# Varying a Minibinder Against a Heme-Binding Protein

The binder covers a surface of the target, a heme-binding protein, where helices bearing polar and charged side chains meet a leucine-rich loop and a glycine-rich loop. The 64-residue minibinder engages it mainly through its second and third helices.

Target sequence: MSKLKILGLTLLFSSTVAHSVELKQVYSLDLQTAKVLASEAERVCKNIHQNIAVAVVDQGGNTLYAHRHESVGSHNLDAAEQKAFTALSTKTATLALSQTANSNPDAKNLTTVSKLLLLGGGLPIRYQNQVVGAIGVAGAGGAKNDDYCAKSAIQILKNL

Starting binder sequence: MSLLERYKEEFLAYYEEMRKKTGMEPEDILSDFFENYVRAKKEEVEKEGLTINQVFMELLKLIS

A model of the two together, with the target as the first chain:
């Protein structure tokens, strides 16, 4: 007298739809790199006998580092920060933006954006085709000099 | 006299003097005046309903 009970093991696999939120990973400058860039801009401008204000912003547009030579007016530090912000947000050199706003009637609305400064001396900083920060230079005796100092400074990052 | 008309007059006087006394390019004379004079008065400009970019572009027309 033995009744064989077949124990059926039924494995139920339930598929749940995973609901996920994607977060973007971005590269951003750090404080150490910001200080090196600012020092290089100062060195380059000193070689053309110009003192500067310089600001470096991260990918979010926040100032990481800024300094001003005491012979340069305090409003030029604000200018340097605004040039860096403008280059970051537009992903474009502020000298090029100034030229575009002057020469293209369809671009004149750029002048109405109070947070932008359409004056040369701001440059985006790129890594792997991302804008990871920006630099702004002011007080070098003209927008072309400001642009030259900023453009020359970012060359120290050419091996990124 | 509007603020913008005052800045135009002051700039033209500065420009003619600097052009005669220096080898600076016209745009560099403008940038120098703008950064060292107009930018220091940003609050004044904004109270008149202008941006400093609008002031810069109006001054640039004077040397274009």
């Amino acid at each position: 007298m033995s009744k064989l009970k077949i124990l059926g093991l039924t494995l139920l696999f339930s598929s749940t739809v995973a609901h996920s939120v994607e977060l973007k990973q971005v590269y951003s400058l750090d404080l150490q790199t910001a200080k090196v860039l600012a020092s290089e801009a100062e060195r380059v401008c000193k070689n053309i006998h110009q003192n500067i204000a310089v600001a470096v912003v991260d990918q979010g547009g926040n100032t990481l580092y800024a300094h001003r030579h005491e012979s340069v007016g305090s409003h030029n530090l604000d200018a340097a920060e605004q040039k860096a912000f403008t280059a970051l947000s537009t992903k474009t050199a502020t000298l090029a933006l100034s030229q575009t706003a002057n020469s293209n009637p369809d671009a004149k609305n750029l002048t109405t954006v109070s947070k932008l400064l359409l004056l040369g001396g701001g440059l985006p900083i790129r890594y792997q085709n991302q804008v990871v920060g920006a630099i702004g230079v002011a007080g070098a005796g003209g927008a072309k000099n400001d642009d030259y100092c900023a453009k020359s400074a970012i060359q120290i990052l050419k091996n990124l | 006299m509007s603020l913008l008309e005052r800045y135009k007059e002051e700039f033209l006087a500065y420009y003619e003097e600097m052009r005669k006394k220096t080898g600076m390019e016209p745009e560099d004379i403008l940038s120098d005046f703008f950064e060292n004079y107009v930018r220091a008065k940003k609050e004044e400009v904004e109270k008149e309903g202008l941006t400093i970019n609008q002031v810069f572009m109006e001054l640039l027309k004077l040397i274009s």

All structures here are predicted, and the binding outcomes are computed from their interfaces rather than measured. Each mutant is built from and compared with the current lead, initially the starting binder. Residues numbered up to 64 below are the binder's; higher numbers are the target's.

## Mutant 1: E35H

Binder Glu35, on helix 2, forms a salt bridge with target Lys83, makes backbone-mediated hydrogen bonds with His75 and Gly139, and touches Leu119. With histidine, predicted binding is weaker. No reliable bound arrangement emerges, possibly because histidine lacks the negative charge that suits Lys83.

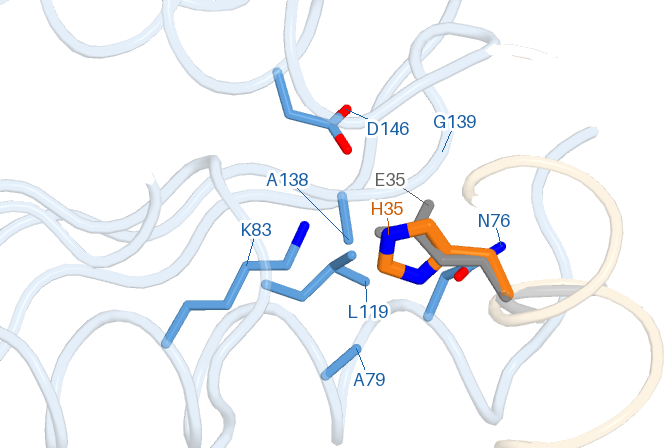
E35H, overlaid on the earlier pose, with the old side chain gray, the new one orange and target residues including Lys83 and Gly139 blue. Here and below, any dashes link polar atoms that lie close in one sampled model; the discussion ignores those that don't recur across predictions.

## Mutant 2: E35S, R39K, A40L

Alongside Glu35, this mutant replaces Ala40, which grazes target His75, and Arg39, which pairs with Asp78, hydrogen-bonds to Gln82 and rests on Ala79 and Leu117. The predicted effect is negative. The binder's placement is uncertain; losing the glutamate may contribute, but the changes cannot be separated.

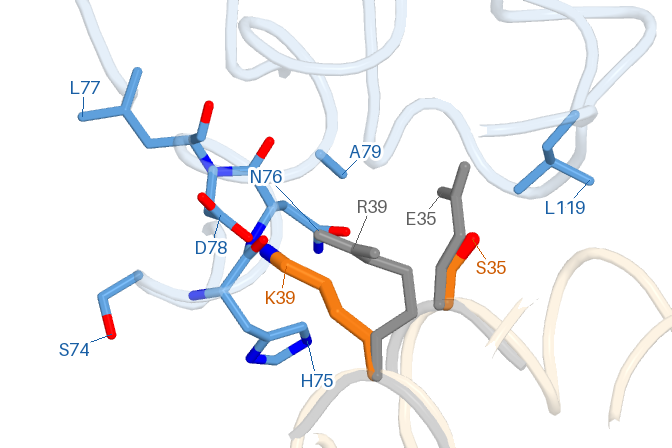
E35S and R39K, overlaid on the earlier pose near target His75, Asp78 and Ala79.

## Mutant 3: R39Q, K42A, F56V

Arg39 changes together with Lys42, which brushes target Gln82, and Phe56, which lies against Leu119. Predicted affinity decreases. Shortening all three side chains plausibly leaves the surface less well covered, though the modelled complex is too uncertain to confirm this.

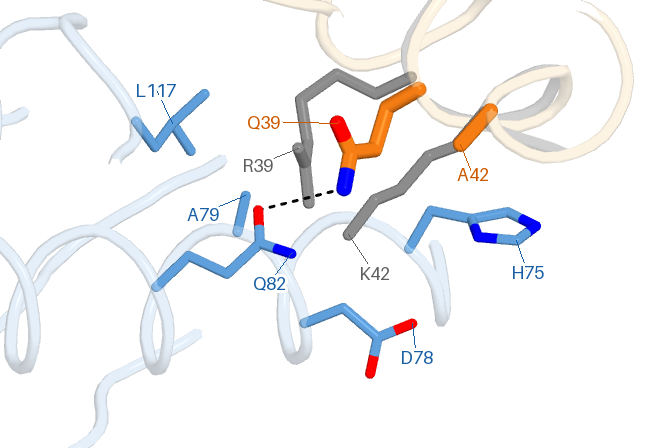
R39Q and K42A beside target Asp78, Gln82 and Leu117.

## Mutant 4: R39Y

Here only Arg39, the salt-bridge partner of target Asp78, is replaced. Predicted binding is far stronger, and this mutant becomes the current lead. Tyr39 lies against His75, Asp78, Ala79 and Leu117 and hydrogen-bonds to Gln82, as binder Lys42 now does too. A rigid ring probably fits this partly nonpolar patch well enough to outweigh the lost charge pair.

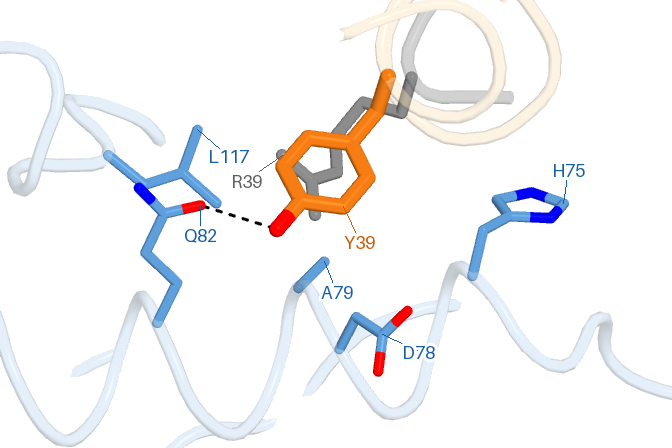
R39Y among target His75, Asp78, Ala79, Gln82 and Leu117.

## Mutant 5: S31Y, N36S, M57T

Binder Ser31 sits against target Gly142 and Ala143, bonding to the latter's backbone. Asn36 skims His75 and Asn76, while Met57 covers Ser98, Ala101, Asn102 and Thr111. Predicted affinity is much lower. Tyr31 hydrogen-bonds to Lys83 and Asp146, and Thr57 to Asn102, but Glu35 loses its Gly139 bond. Crowding of Glu35 and loss of the methionine's packing may both matter.

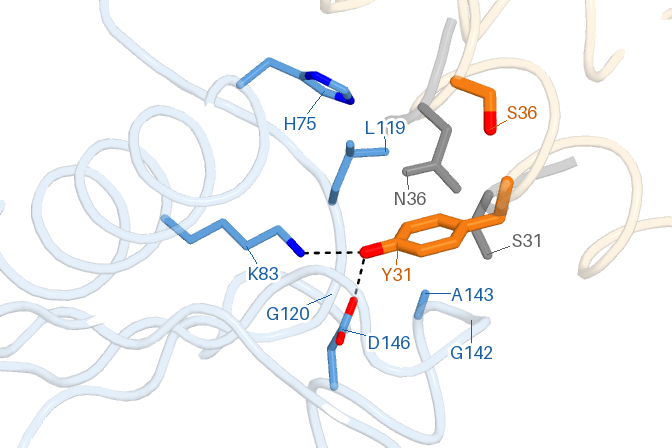
S31Y and N36S with target His75, Lys83, Ala143 and Asp146.

## Mutant 6: Q54E

Binder Gln54, on helix 3, leans on target Thr111. With glutamate, predicted affinity is essentially unchanged, and the current lead stays. Glu54 makes the same contact, suggesting that shape matters more here than charge.

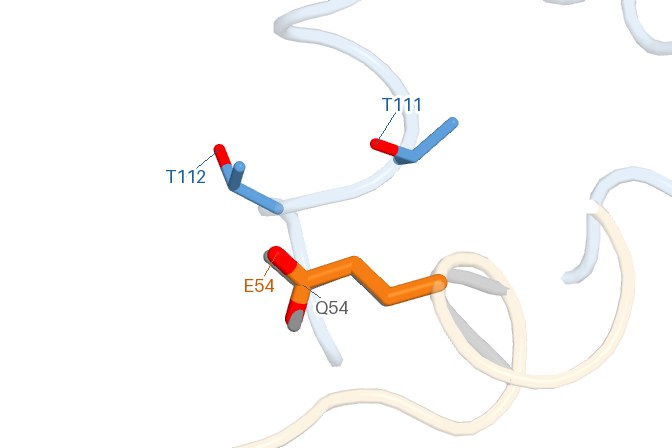
Q54E beside target Thr111 and Thr112.

## Mutant 7: Q54N

The same glutamine against target Thr111 is now shortened by one carbon. The change is computed to be unfavorable. Asn54 hydrogen-bonds to the side chain and backbone of Thr111, which apparently does not replace the packing that the longer glutamine and glutamate supply.

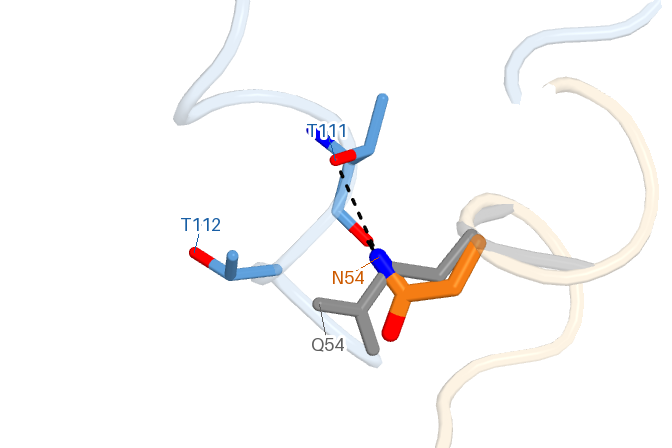
Q54N beside target Thr111 and Thr112.

## Mutant 8: D28E, S31F, N36S

Binder Asp28 lightly touches target Gly141, Gly142 and Lys144, Ser31 bonds to the Ala143 backbone, and Asn36 grazes His75 and Asn76. The predicted effect is strongly negative. Glu28 finds no stable partner, while Phe31 contacts Leu119, Gly142 and Ala143 without serine's hydrogen bond. As in mutant 5, Glu35 lets go of Ala138 and Gly139. Bulk at position 31 is a likely cause, although both mutants also carry N36S.

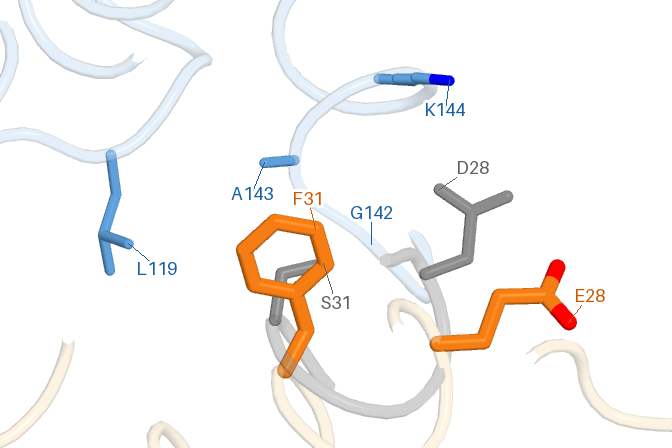
S31F and D28E near target Leu119, Gly142, Ala143 and Lys144.

## Mutant 9: E27W

Binder Glu27 forms a salt bridge with target Lys144. Tryptophan leaves predicted binding about the same and is not carried forward. Its ring only brushes Ser98, Asn102 and Lys144, so this position seems peripheral and its salt bridge dispensable.

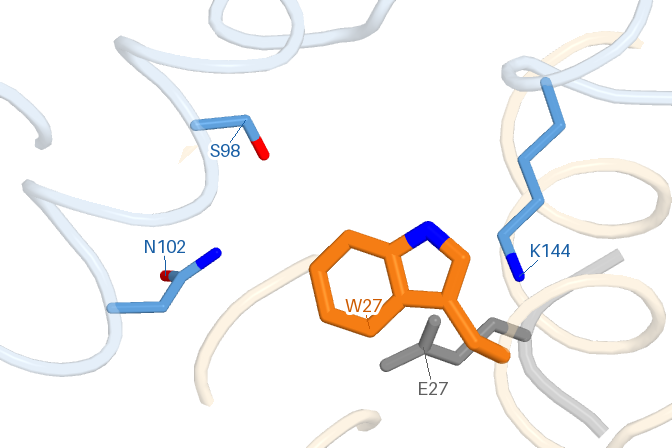
E27W near target Ser98, Asn102 and Lys144.

## Mutant 10: N53R

Binder Asn53 hydrogen-bonds to the backbone of target Leu116 and Leu118 and nestles against Thr111 and Leu118. Predicted affinity decreases sharply. Arg53 retains only the Thr111 contact, and binder Thr51 loses its packing against Thr112 and Ser114. A short amide can both donate and accept hydrogen bonds, which probably matches this loop in a way arginine cannot.

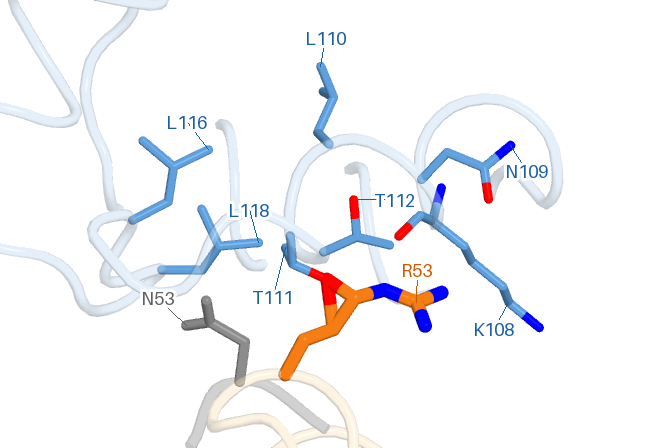
N53R with target Thr111, Thr112, Leu116 and Leu118.

## Mutant 11: E35D, N36F, Y39R

These changes shorten Glu35, the partner of target Lys83, enlarge Asn36 near His75 and Asn76, and remove the Tyr39 ring from Ala79 and Leu117. Predicted binding is far weaker. No dependable pose results. Reversing R39Y probably contributes, and aspartate may be too short to reach the glutamate's partners.

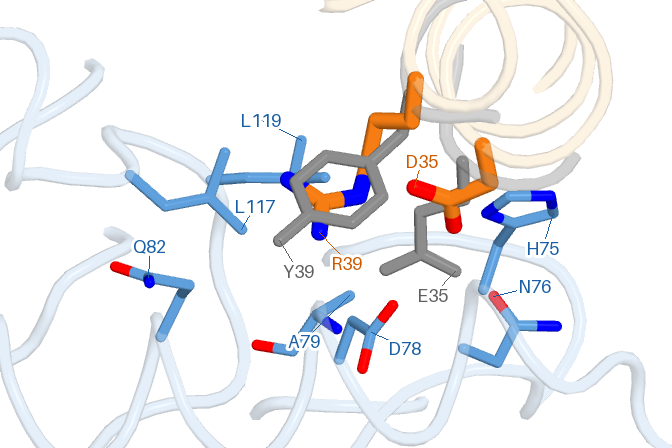
E35D and Y39R near target His75, Asp78, Gln82 and Leu119.

## Mutant 12: Y39Q, E46H, L60H

Binder Tyr39 spans the patch from target His75 to Leu117, Glu46 just reaches Ser114, and Leu60 rests on Asn102. The combination is computed to be highly unfavorable. Gln39 keeps only His75 and Leu117, His46 has no lasting contact, and His60 still meets Asn102. The missing ring at position 39 is the likeliest explanation.

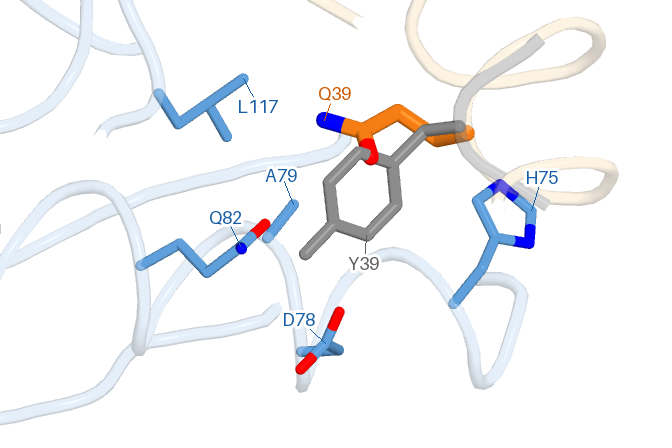
Y39Q among target His75, Asp78, Ala79, Gln82 and Leu117.

## Mutant 13: F34A

Binder Phe34 lies against target Leu119. With alanine, predicted affinity is higher, making this the current lead. Ala34 still touches Leu119, and binder Asn36 gains hydrogen bonds with His75 and Asn76. The smaller side chain may let helix 2 settle more comfortably against the target.

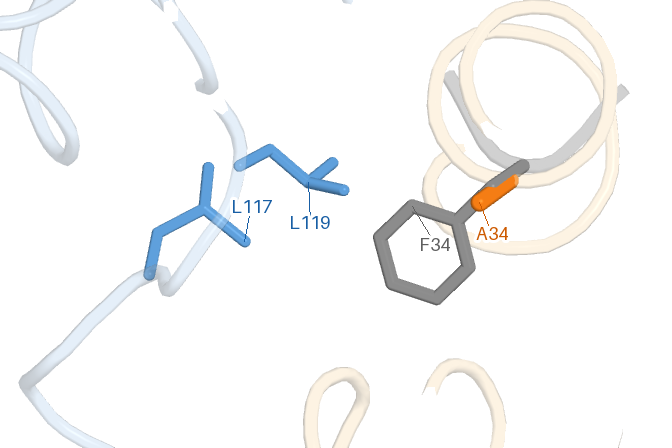
F34A beside target Leu117 and Leu119.

## Mutant 14: Y39F, I52V, F56Y

Binder Tyr39 hydrogen-bonds to target Gln82, Ile52 contacts Leu117, and Phe56 contacts Leu119. Predicted affinity increases, and all three changes pass into the current lead. Phe39 lies against Asp78, Ala79, Gln82 and Leu117, Val52 only grazes Leu117, and Tyr56 stays on Leu119. Glu35 adds contacts with Asn76 and Ala79. The hydroxyl at position 39 appears unnecessary, but no single change can be credited.

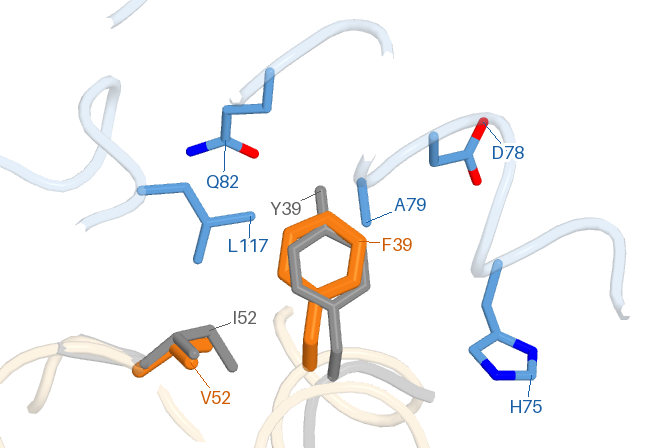
Y39F and I52V with target Asp78, Ala79, Gln82 and Leu117.

## Mutant 15: E27Q, T51N, N53V

Binder Glu27 now has no persistent target contact. Thr51 bonds to the backbone of target Thr111 and touches Thr112 and Ser114, while Asn53 bonds to the backbone of Leu116 and Leu118. Predicted binding is much weaker. Gln27 remains unengaged, Asn51 keeps only its hydrogen bond, and Val53 touches the loop without bonding to it. As with N53R, the lost backbone bonds are the probable cause, though T51N may contribute.

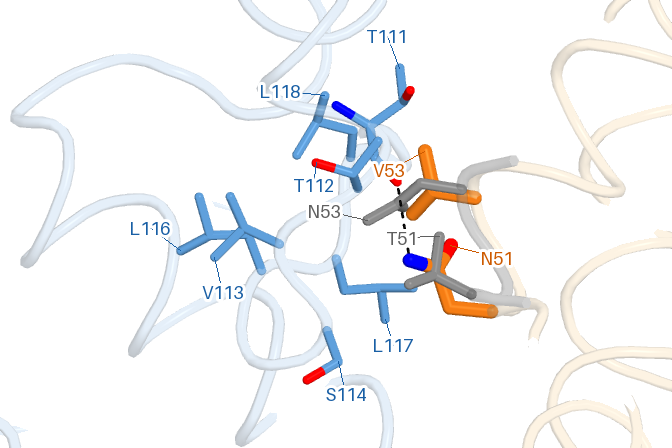
N53V and T51N along target Thr111, Ser114, Leu116 and Leu118.

## Mutant 16: L60Y

Binder Leu60 rests on target Asn102. The predicted effect of tyrosine is roughly neutral, so the current lead stands. Tyr60 keeps that contact and Tyr56 gains it, while Met57 trades Ala101 and Asn102 for Lys108. These shifts may cancel out.

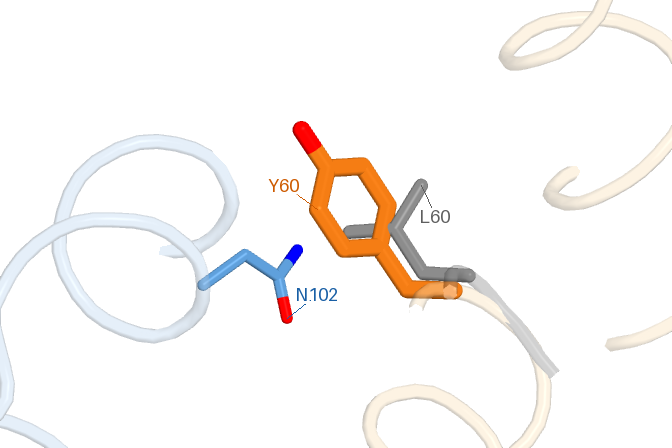
L60Y beside target Asn102.

## What the target wants from a binder

Mutant 14 ranks highest in the series. It differs from the start by F34A, R39F, I52V and F56Y, and its predicted binding is far stronger.

Final binder sequence: MSLLERYKEEFLAYYEEMRKKTGMEPEDILSDFAENYVFAKKEEVEKEGLTVNQVYMELLKLIS

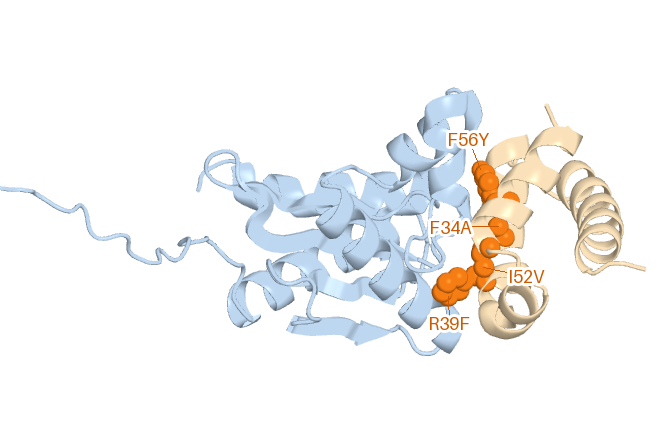
The final complex, with the target pale blue, the binder pale orange and side chains that differ from the start as orange spheres.

The predictions favor three main anchors on the binder. Position 39 takes an aromatic ring, tyrosine or phenylalanine, over target Asp78, Ala79 and Leu117. Position 35 takes glutamate, which reaches Lys83 and the Gly139 backbone. Position 53 takes asparagine, which bonds to the backbone of Leu116 and Leu118.

Around these, they favor alanine over phenylalanine at 34, and glutamine or glutamate over asparagine at 54. Combined changes suggest, less firmly, keeping a small Ser31, the packing of Thr51 and Met57, and a ring at 56. Positions 27 and 60 each tolerate a large aromatic residue without predicted gain.

The predictions argue against flexible polar side chains at 39, replacement of Glu35 or Asn53, and probably bulky rings at 31. They also caution against trading close packing for new hydrogen bonds.